User: What surface does this antibody Fv cover on its target, a PilT domain protein from Thermoproteus?

Target: MRLVVDTSSFLYVVERRVGVDVLAEHTLFTTYAVLEELQTLAGRSRKARVALKLVRVLAPFVVGERGPADRSIVEAARRVGGAVLSGDSEIVERARRGGLAVVLFHDRELVAL

Starting Fv: VH: QVQLVQSGAEVKKPGASVKVSCKASGYTFTDYTIHWVRQAPGQGLEWMGWIDPRYGTTNYAQKVQGRVTMTADTSTSTAYMDLRSLRSDDTAVYYCARHQYRKGLAVWGQGTTVTVSS VL: DIVMTQTPLSLSVTPGQPASISCKSSQSVKDPFGNNKLYWYLQKPGQPPQLLIYEASNRASGVPDRFSGSGSGTDFTLKISRVEAEDVGIYYCMQRSDSTPTFGQGTKVEIK

Backbone model:
């Protein structure tokens, strides 16, 4: 399926050592705001530096939605007809009330909400 | 320069309604949700709900469900909270706050005092 | 709703001394990805709340490094290494691990 991946999701994959194949079997998208946040965090976080390397391996499409992650994650999912992969309650509720599908991690697997 | 500026104090009788405004400036209004939080005199903070100005979607706290309507006017970058069937225990300072991804309620309005008395 | 319990409810501190505030939740405040969705606010007299700490341990922009947050799951602590006069006010913890944010009852910090 088409998944729009937020910052915390990329960090989760690193921290929980989720297998790359769990995400790689899907068509992955992210946003400029997510990449910029990861880059900023990488200046002070090894987890974020590893997450940037993971992004290079996964090679997600970067949706041309501008603006902060608050806007761009939900709008990217709408634009590509995809689901949001996020554990953030605000992003999840905005997506659900906007009629978008949400996917979560449960341990090292993906589960539809 | 991100600012939320709220409407002035209100005095109401039981059974009336109040509509508090929250004008946003310094950012793109439709990019963020606006939350409403109230504080009764000498009491703690109580979350009331949020509005997503982009889609007009809302999420209300159960305690005020049915009595509250949250709206947004994108042409004026203003959020509104309308509370109906007022009771004396609705006397509080009402805050609007902008939610920011991962940071929570990061920017707050100055507050609007609503007094409900007979 | 997740109940947030703060201790102490009131704290009187000599300037320059440390202060510590506990926040305990009735259930875990981790989101589905294990992030602690726990926030600390300071409400100075006559002012709206201001964000101090987000996600348990991260200082908000412009917050002095004498403020630190720690904890995980259900037990969290805010520490002020040296209390200053400008730190007077009511401190609240808040969780938003689910769709209904809830606040602790507050801790009033005063100067002795």
């Amino acid at each position: 399926m088409r998944l729009v991946v937020d910052t915390s999701s990329f960090l989760y994959v690193v921290e929980r050592r989720v297998g790359v194949d769990v995400l790689a079997e899907h068509t992955l998208f992210t946003t400029y705001a997510v990449l910029e946040e990861l880059q900023t965090l990488a200046g002070r976080s090894r987890k974020a530096r590893v997450a940037l390397k993971l992004v290079r391996v996964l090679a997600p499409f970067v949706v041309g939605e501008r603006g902060p992650a608050d806007r761009s994650i939900v709008e990217a999912a709408r634009r590509v007809g995809g689901a949001v992969l996020s554990g953030d309650s605000e992003i999840v509720e905005r997506a659900r009330r906007g009629g978008l599908a949400v996917v979560l991690f449960h341990d090292r697997e993906l589960v539809a909400l | 320069q991100v600012q939320l500026v709220q409407s002035g104090a209100e005095v109401k009788k039981p059974g009336a309604s109040v509509k508090v405004s929250c004008k946003a400036s310094g950012y793109t209004f439709t990019d963020y949700t606006i939350h409403w939080v109230r504080q009764a005199p000498g009491q703690g903070l109580e979350w009331m709900g949020w509005i997503d100005p982009r889609y007009g979607t809302t999420n209300y706290a159960q305690k005020v469900q049915g009595r509250v309507t949250m709206t947004a006017d994108t042409s004026t970058s203003t959020a509104y909270m309308d509370l109906r069937s007022l009771r004396s225990d609705d006397t509080a300072v009402y805050y609007c706050a902008r939610h920011q991804y991962r940071k929570g309620l990061a920017v707050w309005g100055q507050g609007t005092t609503v007094t409900v008395s007979s | 709703d997740i109940v947030m319990t703060q201790t102490p409810l009131s704290l009187s501190v000599t300037p320059g001394q440390p202060a510590s505030i506990s926040c305990k939740s009735s259930q875990s405040v981790k989101d589905p990805f294990g992030n602690n969705k726990l926030y600390w606010y300071l409400q100075k007299p006559g002012q709206p709340p201001q964000l101090l700490i987000y996600e348990a341990s991260n200082r908000a922009s412009g917050v002095p490094d004498r403020f630190s947050g720690s904890g995980s799951g259900t037990d969290f602590t805010l520490k002020i290494s040296r209390v200053e006069a400008e730190d007077v006010g009511i401190y609240y913890c808040m969780q938003r691990s689910d769709s209904t944010p809830t606040f602790g009852q507050g801790t009033k910090v005063e100067i002795k």

Model: It covers a highly charged patch of helices and loops, with target Arg71, Arg94 and Arg97 on one side and Asp6, Glu37 and Asp88 on the other. Binder residues are marked heavy or light and numbered sequentially along each chain. All structures and outcomes here are computed predictions, not measurements.

User: How do you rate heavy p.Asp31Ile with light p.Tyr54Thr?

Model: Very harmful to predicted binding. Heavy Asp31 rests against target Pro68 and forms a salt bridge with Arg71, which isoleucine cannot make. Light Tyr54, in the framework, only grazes target Arg44. The mutant has no reliable pose, so the cause is uncertain.

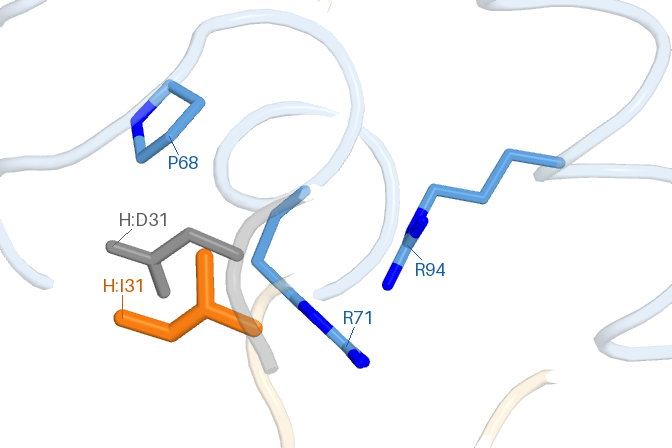
Heavy p.Asp31Ile, old side chain gray and new orange, with target Pro68, Arg71 and Arg94 in blue. In every panel, a dashed line is a polar contact in that particular model; the text goes by what most predictions agree on, which may be fewer bonds.

User: Where does heavy p.Arg54Tyr with heavy p.Tyr101Leu land relative to the baseline?

Model: Far below it in the predictions, with no dependable placement. Heavy Arg54 pairs with target Glu75, while heavy Tyr101 in CDR-H3 nestles among target Ala69, Asp70, Asp88 and Ile91 and hydrogen-bonds to Asp6. Losing either the charge at the first site or the ring and hydroxyl at the second could be costly.

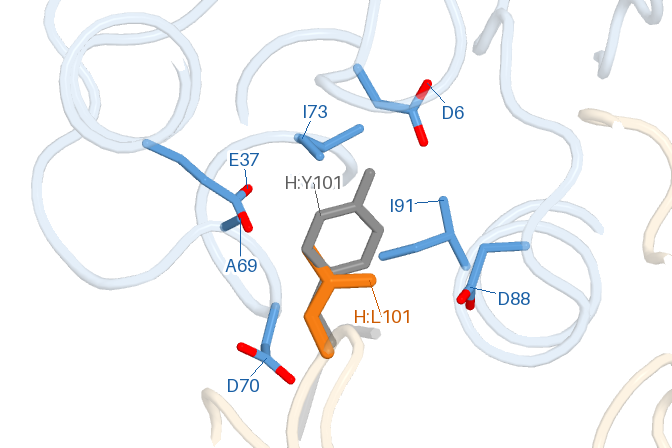
Heavy p.Tyr101Leu on the baseline pose, with target Asp6, Asp70, Asp88 and Ile91.

User: Consider light p.Phe33Tyr with light p.Asn35Asp. Do they raise, lower or preserve binding?

Model: They lower predicted binding sharply. Light Phe33 in CDR-L1 lies against target Ser8, Tyr12, Gly87 and Phe105, and light Asn35 brushes Ser8. The added hydroxyl or charge may fit poorly, but the mutant's position is too uncertain to tell.

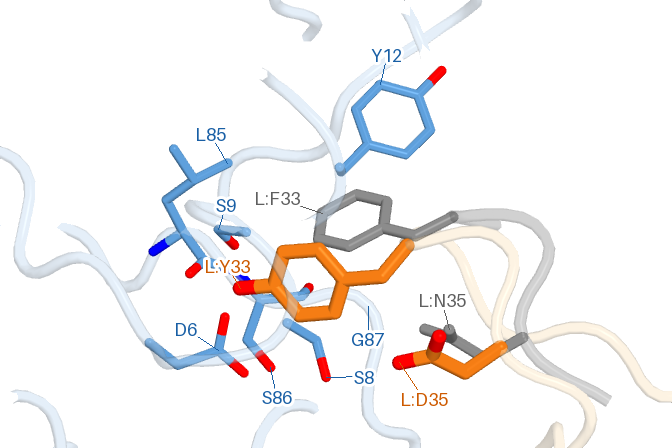
Light p.Phe33Tyr and p.Asn35Asp on the baseline pose, with target Ser8, Tyr12 and Gly87.

User: Would I be glad or sorry to order heavy p.Tyr101Ser with light p.Phe33Asn?

Model: Probably sorry: predicted binding is far worse. Two aromatic contacts give way to small polar side chains, and no clear pose emerges. Serine presumably cannot fill the space heavy Tyr101 occupies beside target Ile91, though neither edit is tested alone.

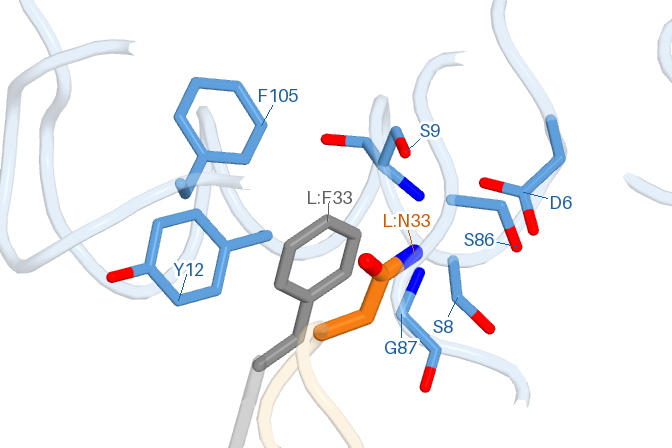
Light p.Phe33Asn on the baseline pose, with target Ser8, Tyr12 and Phe105.

User: Up, down or flat after heavy p.Gln100His with light p.Phe33Asn?

Model: Steeply down, as modelled. Heavy Gln100 only skims target Asp70, whereas light Phe33 has broad contacts. That casts suspicion on the asparagine, but histidine might also disturb CDR-H3, and there is no trustworthy structure to settle it.

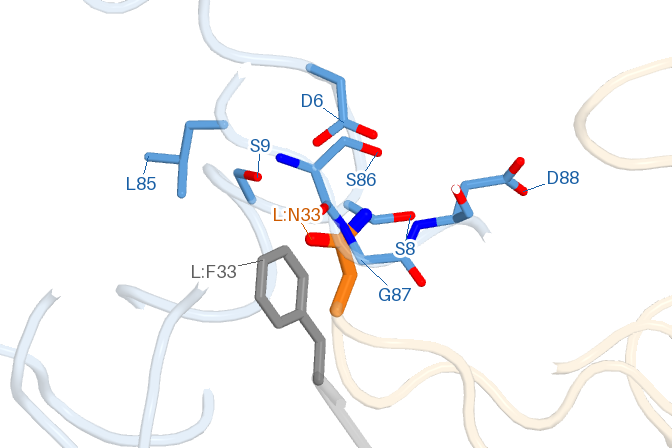
Light p.Phe33Asn on the baseline pose, with target Asp6, Gly87 and Asp88.

User: What would you anticipate from heavy p.Arg54Lys with light p.Phe33Asp?

Model: A predicted improvement, and both edits enter the baseline. Heavy Lys54 in CDR-H2 keeps the salt bridge to target Glu75 without arginine's close approach to Arg71. Light Asp33 gives up much of the ring's packing and sits near target Asp6, but hydrogen-bonds to the Gly87 backbone. Less repulsion at heavy 54, the new bond, or both may account for the gain.

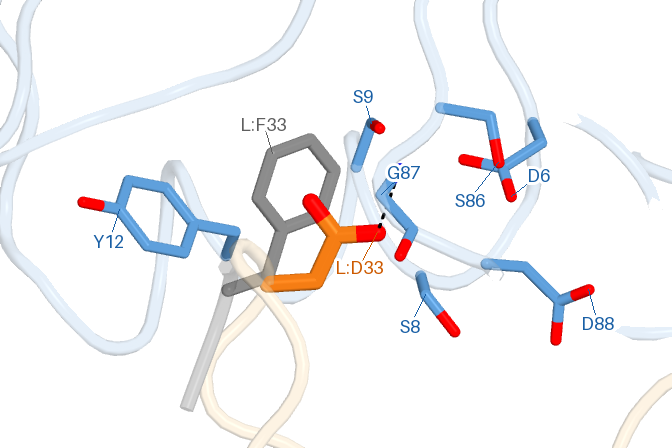
Light p.Phe33Asp with target Asp6, Ser8 and Gly87.

User: Rate heavy p.Arg102Lys with light p.Ser97Thr.

Model: Beneficial, by prediction, so both carry forward. Heavy Lys102 retains the salt bridge to target Glu37, and its backbone now hydrogen-bonds to Glu90, as does heavy His99. Light 97 in CDR-L3 hardly meets target Ser89 before or after. CDR-H3 may be seated better, though either edit could be responsible.

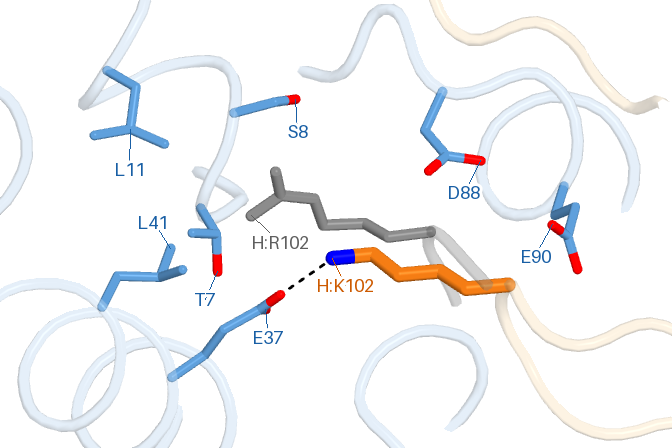
Heavy p.Arg102Lys with target Glu37, Asp88 and Glu90.

User: Where does heavy p.Tyr101Trp with light p.Pro32Ala land?

Model: Far below the baseline in computed binding, without a credible pose. In this baseline, heavy Tyr101 hydrogen-bonds to target Asp88 and fits against Glu90 and Ile91, while light Pro32 touches target Gly87 and Leu104. Tryptophan is bulkier than tyrosine and lacks its hydroxyl, so it may not suit that niche.

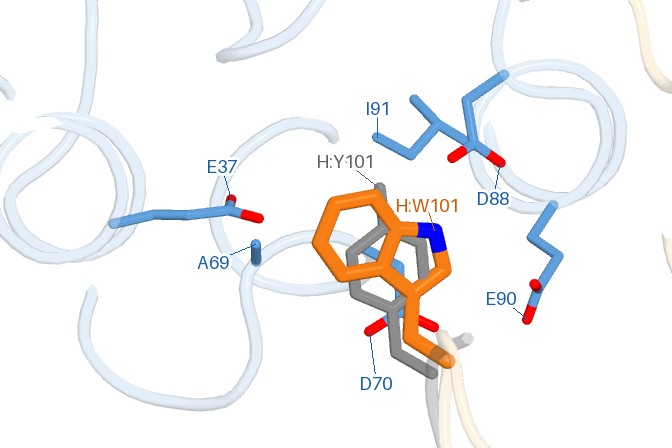
Heavy p.Tyr101Trp on the baseline pose, with target Asp70, Asp88, Glu90 and Ile91.

User: Consider heavy p.Lys102Arg with light p.Asp33Asn. What happens to binding?

Model: It is predicted to fall. Heavy Arg102 makes the same contacts as lysine. Light Asn33 keeps the bond to target Ser8 and the backbone pairing with Gly87, but loses aspartate's side-chain bonds to the Gly87 and Asp88 backbone. That points tentatively to the light edit.

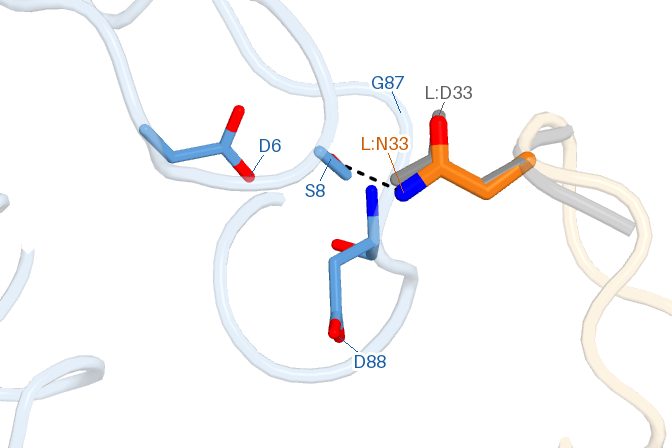
Light p.Asp33Asn with target Ser8, Gly87 and Asp88.

User: Would I be glad or sorry to order heavy p.Thr33Asp with heavy p.Lys102Arg?

Model: Probably glad: predicted binding improves, and this mutant becomes the baseline. Heavy Thr33 in CDR-H1 scarcely reaches target Arg71 and Arg94, whereas aspartate forms salt bridges with both and with Arg97. Heavy 102 again keeps its contacts, so an acid facing the arginine cluster is the likelier explanation, although it is not isolated.

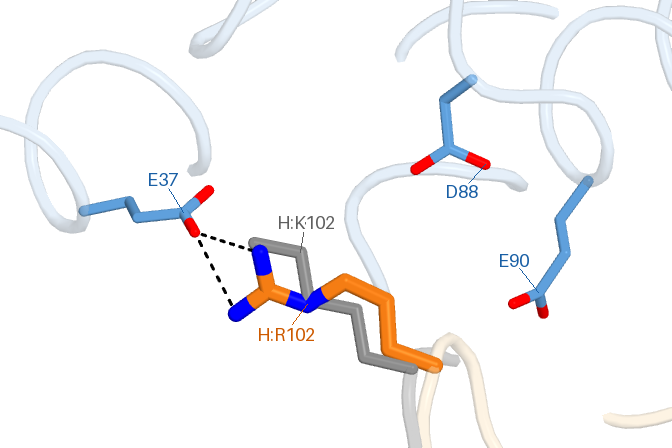
Heavy p.Lys102Arg with target Glu37, Asp88 and Glu90.

User: Up, down or flat after light p.Pro32Ala with light p.Asp98Tyr?

Model: Flat, as modelled, so the baseline stays. Light Ala32 loses target Leu104 but gains a backbone bond with Gly87. Light 98 goes from grazing target Glu93 to no lasting contact. Alanine's acceptability here suggests that tryptophan is the main problem in the earlier pairing.

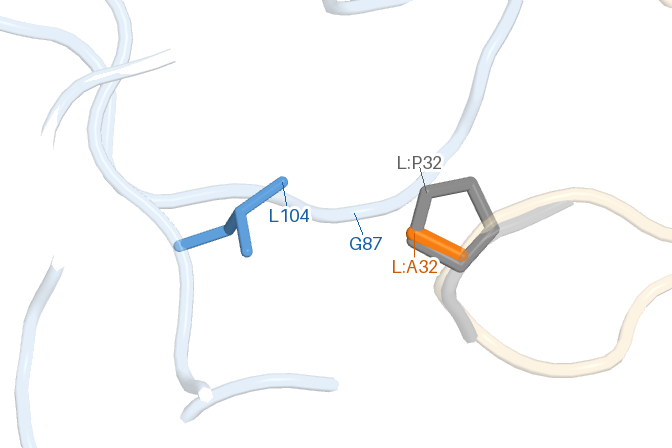
Light p.Pro32Ala with target Gly87 and Leu104.

User: What would you anticipate from light p.Asp33Gly with light p.Asn35Leu?

Model: Essentially no predicted change, and neither is kept. Light Gly33 preserves the backbone bond with target Gly87. It loses the bonds to target Ser8 and Asp88 but also removes a negative charge near Asp6 and Asp88, so the effects may cancel. Light 35 remains marginal. Aspartate thus looks dispensable, and the contacts do not explain why the asparagine mutant fares worse.

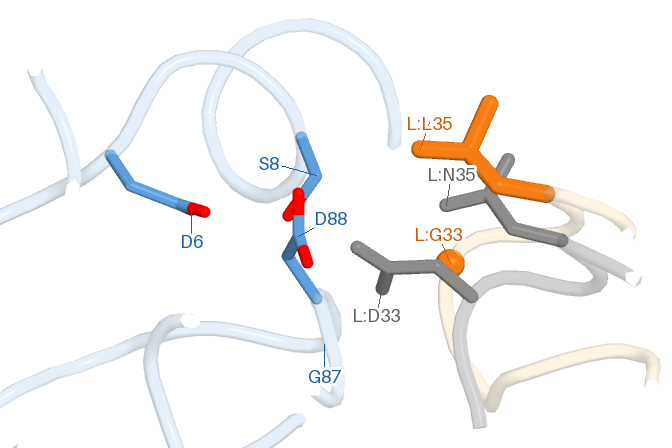
Light p.Asp33Gly and p.Asn35Leu with target Asp6, Ser8, Gly87 and Asp88.

User: Rate heavy p.Gln100Ser with light p.Ser99Arg.

Model: Neutral, by prediction, leaving the baseline as it is. Heavy 100 only brushes target Glu90 either way. Light Ser99 touches target Glu93, but arginine finds no steady partner despite its complementary charge. Both positions seem peripheral.

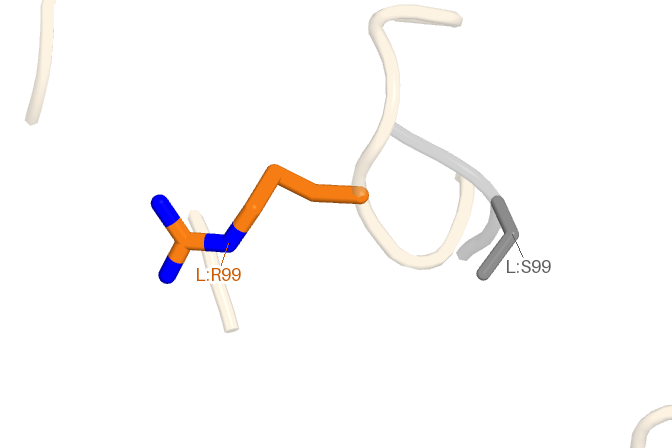
Light p.Ser99Arg, with the baseline laid onto the mutant's pose and no target residue near enough to draw.

User: Where does heavy p.Asp31Trp with heavy p.Asp33Glu land?

Model: On par in predicted binding, so neither is adopted. Heavy Trp31 spreads over target Arg66, Gly67 and Pro68 but loses a backbone bond to Arg71. The longer heavy Glu33 keeps the bridges to target Arg94 and Arg97, loses Arg71 and approaches the like-charged Glu93. Heavy Asp52 gains a bridge to target Arg97. These gains and losses plausibly balance.

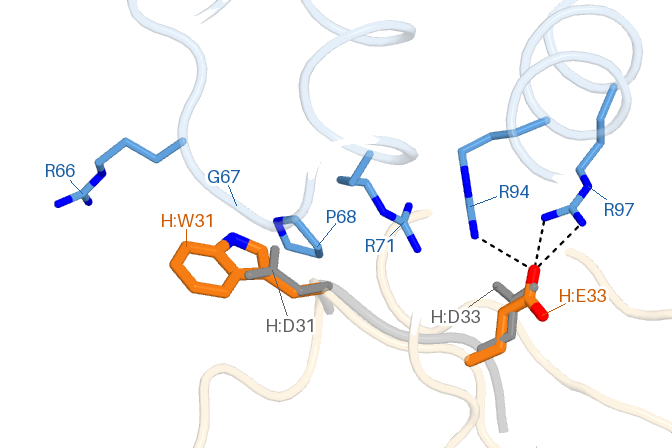
Heavy p.Asp31Trp and p.Asp33Glu with target Pro68, Arg71, Arg94 and Arg97.

User: Which design is best overall?

Model: The one carrying heavy p.Thr33Asp and p.Arg54Lys with light p.Phe33Asp and p.Ser97Thr, with heavy 102 back at arginine. It is predicted to bind far better than the start, with a confidently modelled interface.

Its sequence: VH: QVQLVQSGAEVKKPGASVKVSCKASGYTFTDYDIHWVRQAPGQGLEWMGWIDPKYGTTNYAQKVQGRVTMTADTSTSTAYMDLRSLRSDDTAVYYCARHQYRKGLAVWGQGTTVTVSS VL: DIVMTQTPLSLSVTPGQPASISCKSSQSVKDPDGNNKLYWYLQKPGQPPQLLIYEASNRASGVPDRFSGSGSGTDFTLKISRVEAEDVGIYYCMQRTDSTPTFGQGTKVEIK

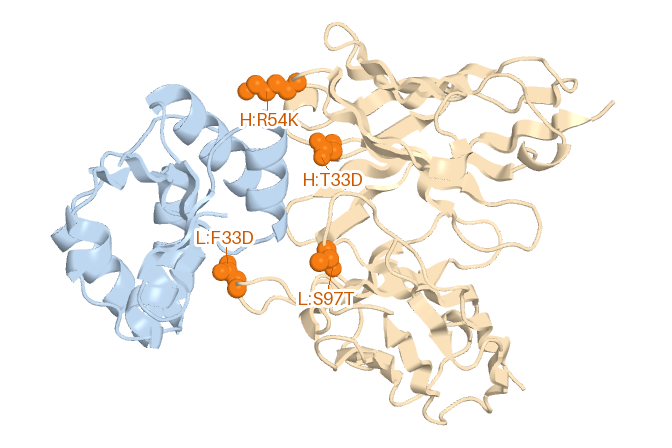
The final complex, target pale blue and binder pale orange, with side chains that differ from the start as orange spheres.

User: What does this target want from a binder?

Model: The predictions favor matching its charges patch by patch. Acids at heavy 33 and 52 face target Arg71, Arg94 and Arg97. Bases meet the target's acids: heavy Lys54 with Glu75, arginine or lysine at heavy 102 with Glu37, light Lys37 with Asp88 and Glu90, and light Arg96 with Glu93. Between these patches they favor tyrosine at heavy 101, and at light 33 an aspartate or glycine that pairs with the backbone of target Gly87.

Light 32, 98 and 99 accept some change without predicted gain. Since the edits come in pairs, the cautions are provisional, but the predictions disfavor asparagine or tyrosine at light 33 and replacing heavy Tyr101 with leucine, serine or tryptophan.